Nanobody mutations against the KBTBD2 BACK domain

The target is the BACK domain of Kelch repeat and BTB domain-containing protein 2 (KBTBD2) from Pongo abelii.

Target sequence: CVRLLSFADLFSCEELKQSAKRMVEHKFTAVYHQDAFMQLSHDLLIDILSSDNLNVEKEETVREAAMLWLEYNTESRSQYLSSVLSQIRIDALSEVT

Starting nanobody, numbered sequentially along the chain: QVQLVESGGGLVQAGGSLRLSCAASGSISNIFFIGWYRQAPGKERELVAAIFTRNGGTYYADSVKGRFTISRDNAKNTVYLQMNSLKPEDTAVYYCAALDYLRAVYYWGQGTQVTVSS

A model of the two together, with the target as the first chain:
Amino acid sequence: CVRLLSFADLFSCEELKQSAKRMVEHKFTAVYHQDAFMQLSHDLLIDILSSDNLNVEKEETVREAAMLWLEYNTESRSQYLSSVLSQIRIDALSEVT
Amino acid sequence: QVQLVESGGGLVQAGGSLRLSCAASGSISNIFFIGWYRQAPGKERELVAAIFTRNGGTYYADSVKGRFTISRDNAKNTVYLQMNSLKPEDTAVYYCAALDYLRAVYYWGQGTQVTVSS
């Protein structure tokens, strides 16, 4: 379903895109390790990570998915570090010595 | 818990070099990256360079690309920032930081002053 989401977005097929998005949301824990997930565009990644409908047990899974996506191509994706981190609520600073 | 200790800051002439060290101790299994932030007086803290712990990938801010190099010695759990061709605008307190993605927190070192004179 993840490849279908990317395809539907590329060709502006909005009905297909929303259907594929719902499948990704429902199966999130099964799909976020897949190579097709790692090939999502930044905009689609943010759209998925910000969804209220993600079928996950723990927010840590969403954070893991974000980290895996960034690690897949650090050279090109490190520019998105701040935007991705803000979606998974790691903006707060804490001081530990 | 992770503890970070910086060293290597100081005063240097423009065009010179410094090497910062960040020694990490404690459990690093959930650390996504270790990196360096800097904060000049009156400015917000900015991420300068980072190394991703699982794959070794690196990030550099545009202002330091080509001049700064981040590296990691896994045996010593130490991250280095080699700063070459230093400019007065690099003057700042440099903080080592580690992001624990499972706890959703940053760990910070105490900071080390870098001053670049013209």
């Amino acid at each position: 379903c993840v490849r279908l989401l990317s395809f539907a977005d590329l060709f502006s097929c909005e009905e297909l895109k929303q259907s594929a998005k719902r499948m990704v949301e429902h199966k999130f824990t099964a799909v976020y390790h897949q190579d097709a997930f790692m090939q999502l565009s930044h905009d689609l990644l943010i759209d998925i990570l910000s969804s209220d409908n993600l079928n996950v047990e723990k927010e840590e899974t969403v954070r893991e998915a974000a980290m895996l996506w960034l690690e897949y191509n650090t050279e090109s994706r490190s520019q998105y570090l701040s935007s991705v981190l803000s979606q998974i609520r790691i903006d707060a600073l804490s001081e530990v010595t | 818990q992770v503890q970070l200790v910086e060293s290597g800051g100081g005063l240097v002439q423009a065009g010179g070099s410094l090497r910062l060290s960040c020694a990490a101790s404690g459990s690093i299994s959930n650390i996504f990256f270790i990196g360096w932030y800097r904060q000049a007086p009156g400015k917000e803290r900015e991420l300068v360079a980072a190394i991703f712990t699982r794959n070794g990938g690196t990030y550099y801010a545009d202002s330091v690309k080509g001049r700064f190099t981040i590296s990691r010695d896994n045996a010593k759990n130490t991250v280095y920032l080699q700063m070459n061709s230093l400019k007065p605008e690099d003057t700042a307190v440099y903080y080592c930081a580690a992001l624990d993605y499972l706890r959703a927190v940053y760990y910070w070192g105490q900071g080390t002053q870098v001053t670049v004179s013209s």

All structures and binding effects here are predicted by computation, and none has been measured.

Trial 1. Problem: Rank A104R+Y106W+Y107A against the parent (the best design so far, here the starting nanobody): which is predicted to bind more strongly? Solution: The parent. These mutations add charge and redistribute aromatic bulk in the binder's CDR3 loop, but neither design can be placed reliably on the target, so contacts cannot explain the drop.

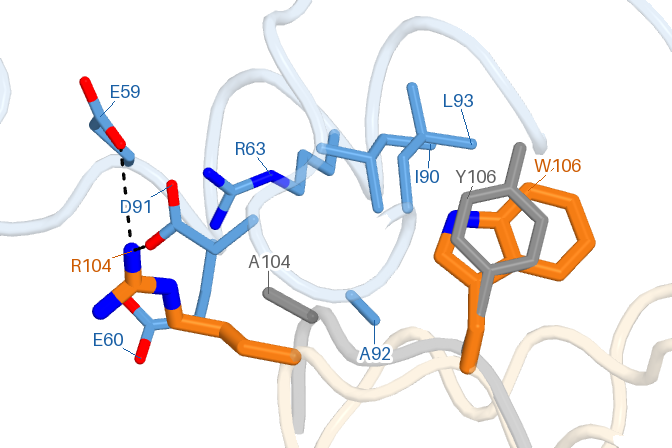
A104R and Y106W near target E60, R63, I90 and D91, with the old binder laid onto the new pose; close-ups show old side chains in gray, new ones in orange and target residues in blue. Throughout, dashed lines are the polar contacts of just the one model drawn; a bond that most other predictions lack is treated as absent in the text.

Trial 2. Problem: Is Y59K+Y106D+Y107W predicted to retain less affinity than the parent? Solution: Yes, it is expected to retain less. Tyrosines in CDR2 and CDR3 become charged residues, and another grows into tryptophan. The binding position remains uncertain, and no one mutation can be blamed.

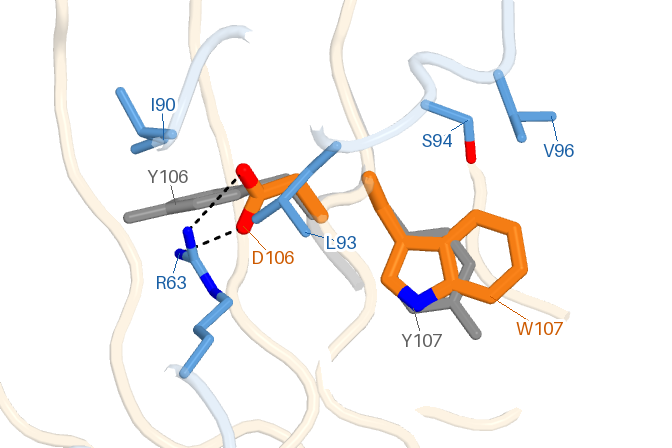
Y106D and Y107W near target R63, I90 and V96, with the old binder laid onto the new pose.

Trial 3. Problem: Can I order I28L without expecting to lose binding? Solution: Yes, predicted binding holds about steady. This CDR1 mutation merely moves the branch point of a hydrophobic side chain. The pose is still unresolved, and the parent stays.

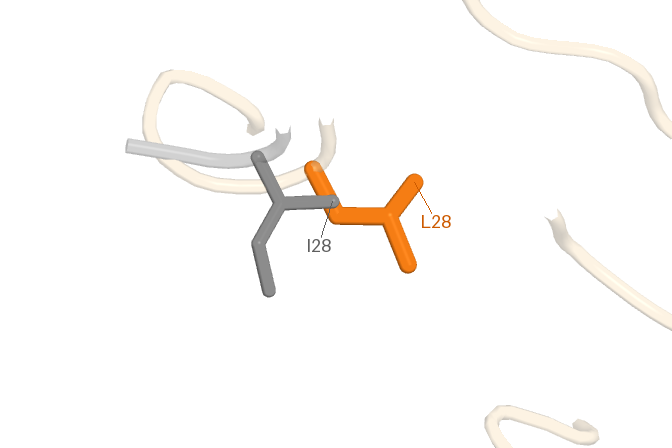
I28L, with no target residue close enough to be drawn.

Trial 4. Problem: Does R54K confer better predicted recognition of the target? Solution: No, modelled recognition worsens. Lysine keeps the positive charge at this CDR2 position but offers fewer hydrogen-bond donors than arginine. That may matter, though without a dependable pose it is only a guess.

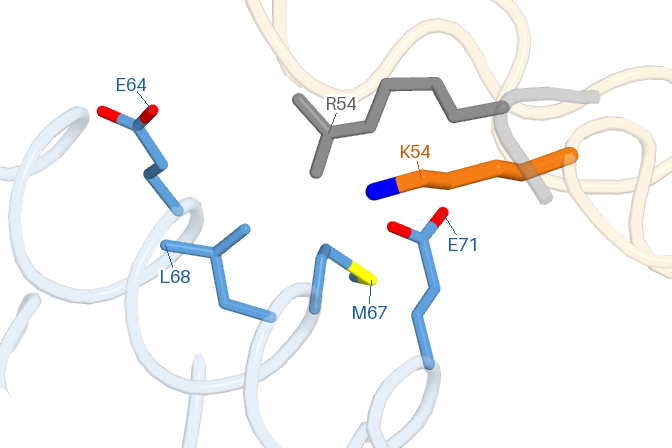
R54K near target E64, M67, L68 and E71.

Trial 5. Problem: Which is predicted to bind more strongly, R54L+Y59Q+Y106F or the parent? Solution: The parent appears stronger. CDR2 loses a charge and an aromatic ring, and CDR3 loses a hydroxyl. Neither design settles into a trustworthy position, so the cause is unclear.

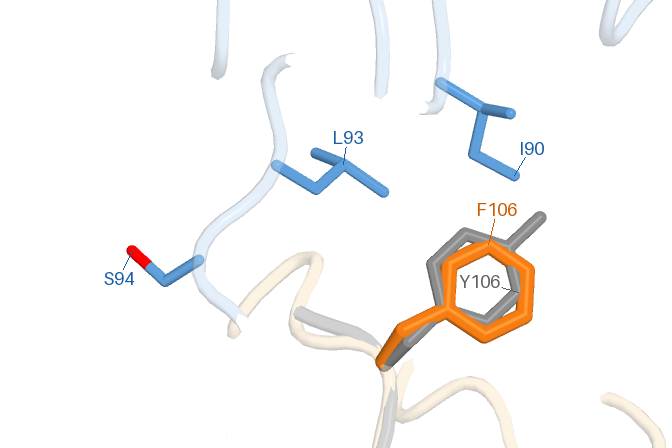
Y106F near target I90, L93 and S94, with the old binder laid onto the new pose.

Trial 6. Problem: Is I28L+L102R+A104G predicted to retain less affinity than the parent? Solution: No, it is predicted to hold far more, and it becomes the parent. A well-defined pose now emerges. In CDR3, R102 forms a salt bridge with target E60, which leucine cannot do, and its backbone hydrogen-bonds to target R63. G104 makes a backbone-to-backbone hydrogen bond with target D91, perhaps because glycine lets the loop approach closely. L28 has no lasting contact and changed little on its own, so the gain probably comes from the CDR3 pair, whose shares cannot be separated.

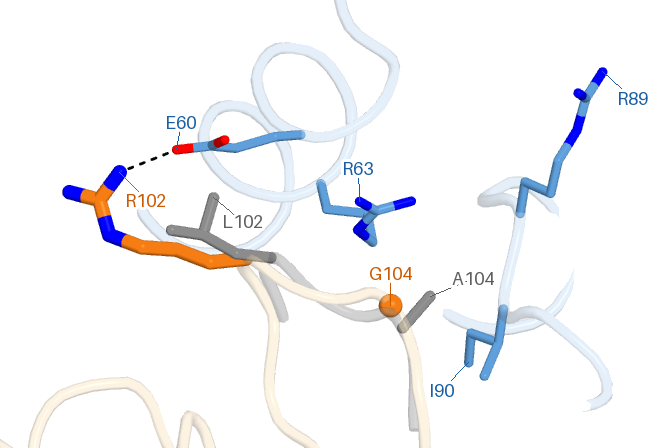
A104G and L102R near target E60, R63, R89 and I90.

Trial 7. Problem: Can I order F32Y+R54P+L99F without expecting to lose binding? Solution: No, predicted binding drops sharply, and the pose becomes unreliable. In the parent, F32 of CDR1 rests against target M67, L70 and E71. R54 touches target M67 and forms a salt bridge with E71, while L99 of CDR3 meets target I90. Proline cannot make that bridge, and the added hydroxyl or ring may fit poorly, but any of the three could be responsible.

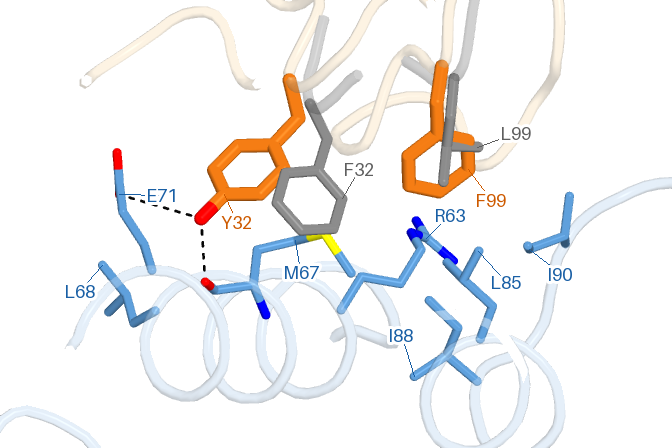
F32Y and L99F near target M67, E71, L85 and I90.

Trial 8. Problem: Does N55T+Y101L+G104V confer better predicted recognition? Solution: No, modelled recognition is much worse, with no dependable pose. The parent's N55, in CDR2, hydrogen-bonds to the backbone of target E71. Its Y101, in CDR3, lies against target E64 and M67 and bonds through its backbone to R63. Losing the amide or the ring could hurt, as could putting branched valine where G104 meets target D91.

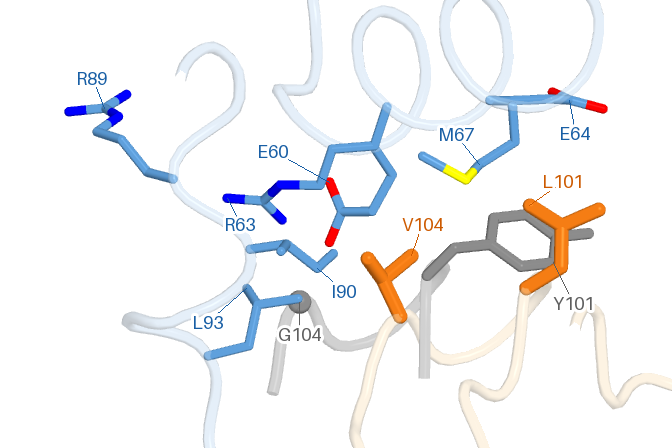
Y101L and G104V near target R63, E64, M67 and I90.

Trial 9. Problem: Rank D100N against the parent: which is predicted to bind more strongly? Solution: Neither; they look about equivalent, and the parent stays. Neither aspartate nor asparagine at this CDR3 position keeps in contact with the target, which may be why removing the charge matters little. A new contact between binder Y59 and target S78 brings no evident benefit.

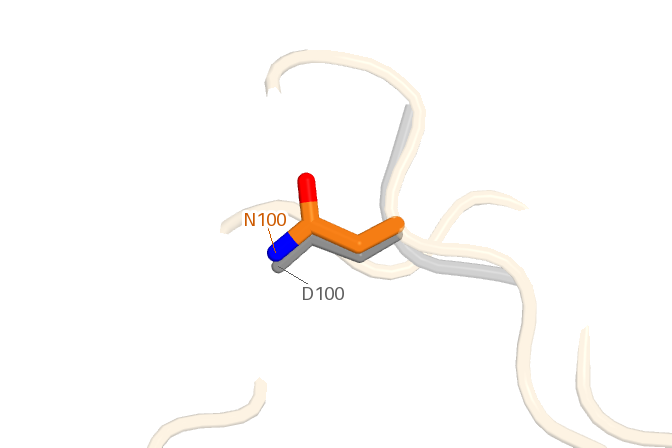
D100N, with no target residue close enough to be drawn.

Trial 10. Problem: Is F52M+R54F+T58D predicted to retain less affinity than the parent? Solution: Yes, far less in the prediction. All three lie in CDR2. F52 spans target L70, T74, S78 and L81, whereas flexible methionine reaches only the last two. F54 touches target E71 but gives up the salt bridge and the M67 contact. D58 preserves threonine's backbone bond to target S78. The losses at 52 and 54 are plausible causes, and new contacts from binder N55 and Y59 do not compensate.

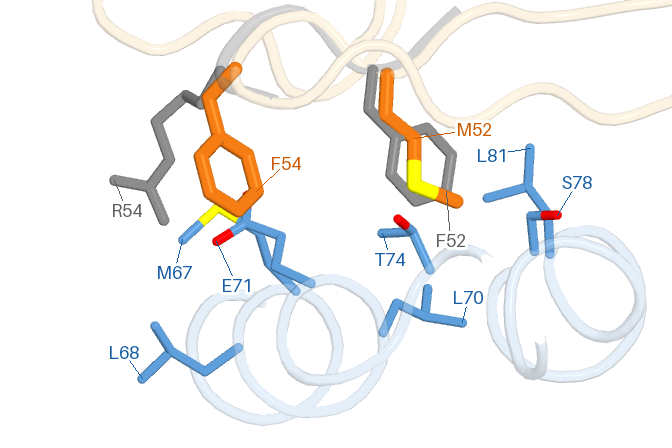
F52M and R54F near target M67, L70, E71, T74, S78 and L81.

Trial 11. Problem: Can I order R102Q+R103F+V105I without expecting to lose binding? Solution: No, binding is predicted to drop. Neutral Q102 keeps the backbone bond to target R63 but loses the salt bridge with E60. Its CDR3 neighbours behave much as before: position 103 only grazes target R63, and 105 still leans on target D91. The missing charge pair is the likeliest explanation, although it is not tested alone.

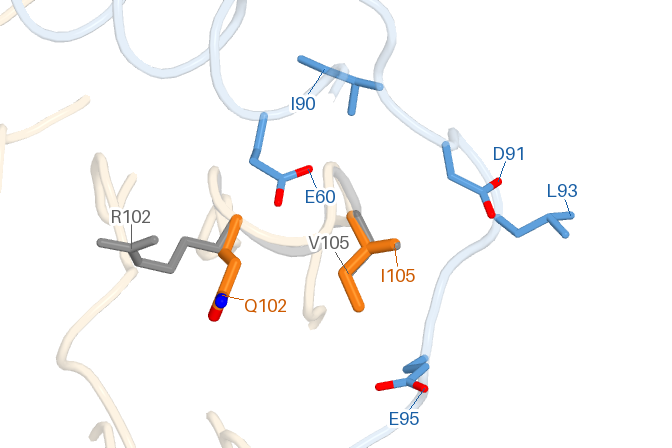
V105I and R102Q near target E60, I90 and D91.

Trial 12. Problem: Does Y101P confer better predicted recognition? Solution: No, modelled recognition worsens. Proline keeps the backbone bond to target R63 and the contact with M67, but no longer reaches E64. Elsewhere, binder F52 leaves target L70, R54 leaves target M67, and R102 loses its bridge to target E60. Despite new hydrogen bonds from binder N55 and Y106, the pattern suggests that tyrosine helps seat the surrounding loops.

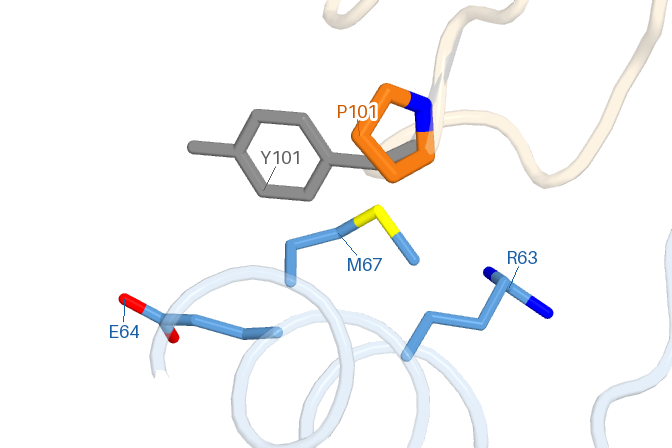
Y101P near target R63, E64 and M67.

Trial 13. Problem: Which is predicted to bind more strongly, R54K+N55H+Y101D or the parent? Solution: The parent, by a wide margin. K54 only brushes target E71, without arginine's salt bridge, echoing the predicted drop for R54K alone. H55 trades a hydrogen bond to that residue's backbone for contact with target T74. D101 loses contact with target E64, whose like charge may repel it. The contacts of binder F52 with target L70 and binder R102 with target E60 also suffer, the latter losing its salt bridge.

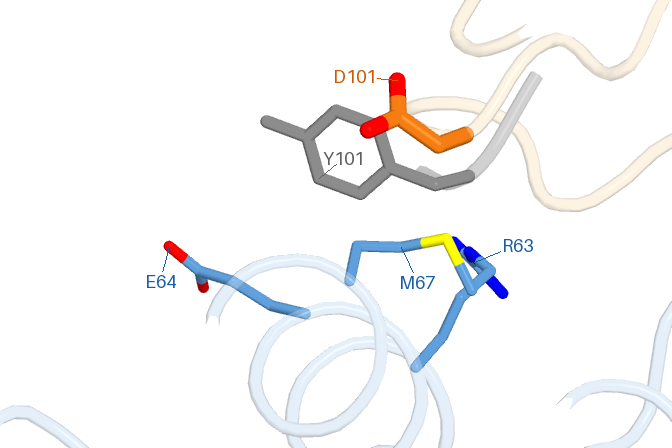
Y101D near target R63, E64 and M67.

Trial 14. Problem: Is F32W predicted to retain less affinity than the parent? Solution: No, it is expected to hold more, and it becomes the parent. Tryptophan keeps phenylalanine's contacts with target M67 and L70 and extends to A66 and L81. It also hydrogen-bonds to target E71, presumably through its ring NH, and binder N55 gains a hydrogen bond to target T74. The larger ring seems to suit a hydrophobic patch with an acidic rim, and here the credit belongs to a single mutation.

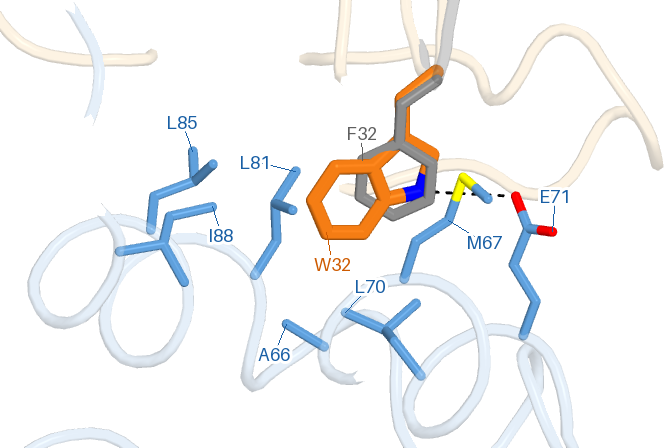
F32W near target A66, M67, L70, E71 and L81.

Trial 15. Problem: Can I order W32I+R102H+V105H without expecting to lose binding? Solution: No, a large loss is predicted. Smaller I32 touches target M67 and E71 but gives up A66, L70, L81 and the hydrogen bond. H102, shorter than arginine and mostly neutral, loses the bridge to target E60. H105 rests on target S94, which valine only skims, and binder R54 slips off target M67. The changes at 32 and 102 probably outweigh that one gain.

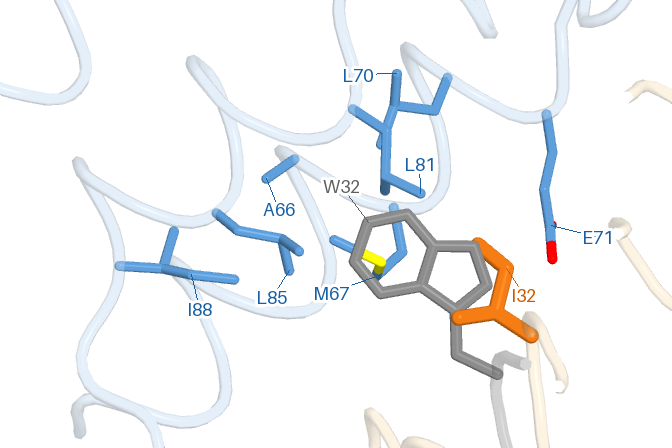
W32I near target A66, M67, L70, E71 and L81.

Trial 16. Problem: Does Y59D+Y106S+Y107K confer better predicted recognition? Solution: No, modelled recognition is far poorer, and the binder can no longer be placed with confidence. In the parent, Y59 covers target Q79 and L81, Y106 sits against target I90, and Y107 lightly touches target V96. Polar or charged replacements may suit these largely hydrophobic partners badly, but their separate effects are unknown.

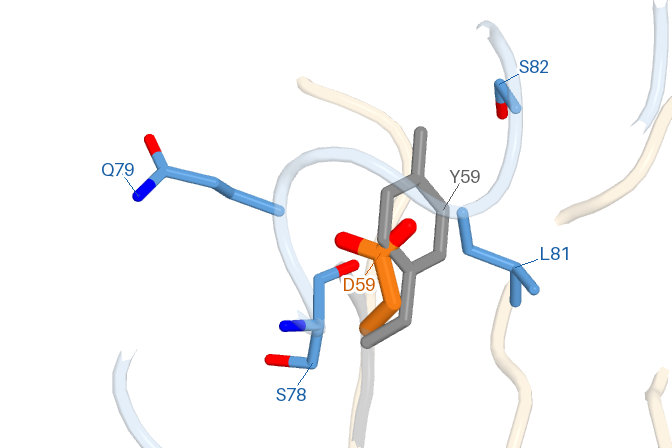
Y59D near target S78, Q79, L81 and S82.

Trial 17. Problem: Rank Y59S against the parent: which is predicted to bind more strongly? Solution: Neither; they look about equal, and the parent stays. Serine loses target Q79 but keeps L81, and it nestles against S78, hydrogen-bonding to its backbone. Binder F52 meanwhile loses its S78 contact. The exchanges appear to balance, so position 59 need not be aromatic.

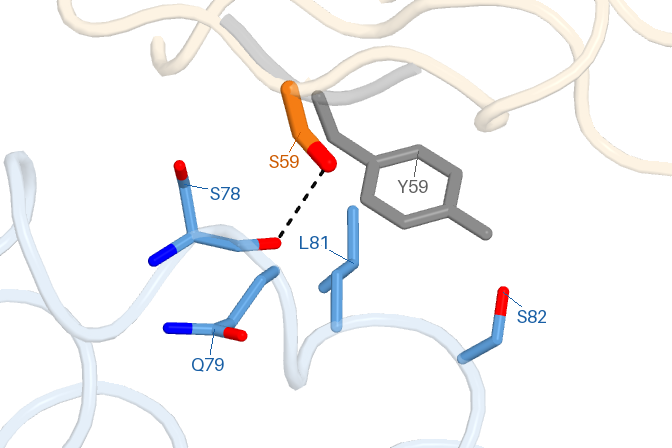
Y59S near target S78, Q79, L81 and S82.

Trial 18. Problem: Is F33L+G104S+Y106F predicted to retain less affinity than the parent? Solution: Yes, much less is expected. In CDR1, F33 meets target L81 and L85, but leucine reaches only L81. S104 hydrogen-bonds to target R63 and gives up glycine's backbone bond with D91. F106 keeps target I90 and adds a backbone bond with S94. Binder W32 also loses target A66, and F52 loses target S78. The new bonds apparently cannot make up for the disturbed fit, though no single cause is isolated.

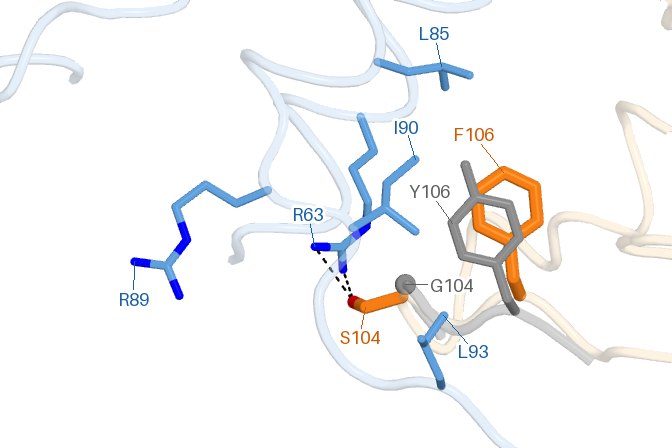
Y106F and G104S near target R63, L85, I90 and L93.

Trial 19. Problem: Can I order G57S+L99V+Y101I without expecting to lose binding? Solution: No, predicted binding falls steeply. In CDR2, S57 hydrogen-bonds to target T74, which glycine hardly reaches, and V99 still meets target I90. I101 keeps target M67 and the backbone bond to R63, but its side chain now touches R63 instead of E64. Binder W32 loses target A66, and F52 loses target T74. The loops may be seated less well, but the contacts do not fully explain so large a drop.

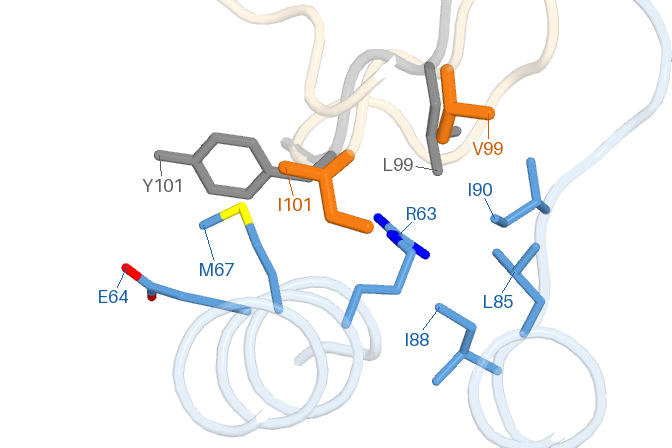
Y101I and L99V near target R63, E64, M67 and I90.

The best design overall comes from trial 14 and carries I28L+F32W+L102R+A104G. It has a confidently modelled interface and is predicted to bind far better than the starting nanobody.

Final sequence: QVQLVESGGGLVQAGGSLRLSCAASGSLSNIWFIGWYRQAPGKERELVAAIFTRNGGTYYADSVKGRFTISRDNAKNTVYLQMNSLKPEDTAVYYCAALDYRRGVYYWGQGTQVTVSS

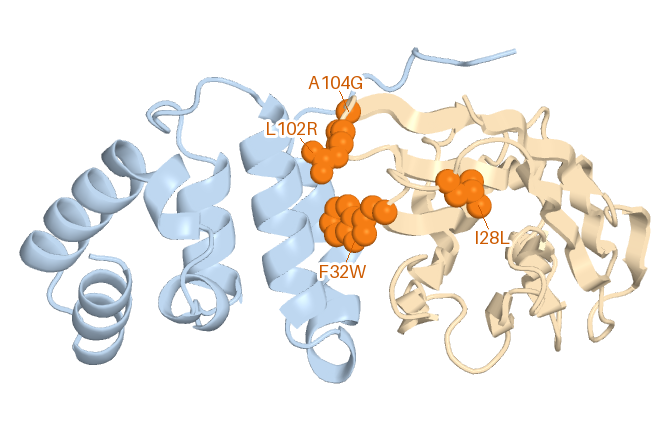
The whole final complex, with the target in pale blue, the binder in pale orange and the side chains that differ from the start as orange spheres.

Against this target, the predictions favor large aromatic side chains over the helical surface formed by target A66, M67, L70, L81 and L85. Binder W32 has the clearest support, supplying both bulk and a hydrogen bond to target E71. F33 and F52 extend the coverage, with framework L47 also touching target L81. Y101 lies over target E64 and M67, and every variant that replaces it fares worse.

The predictions also favor arginine at binder positions 54 and 102, opposite target E71 and E60; lysine is not an equal substitute at 54. Glycine is preferred at 104, where the backbone meets target D91, and binder L99 and Y106 provide hydrophobic cover for target I90. Hydrogen bonds from binder N55 to target T74, T58 to target S78, and framework W108 to the backbone of target A92 complete the interface.

I28L, D100N and Y59S appear tolerated. The changes to avoid, mostly inferred from combined mutations, are shrinking the rings at 32, 33, 52 or 101, replacing either bridging arginine, and adding a side chain at 104. An extra hydrogen bond elsewhere is not predicted to make up for those losses.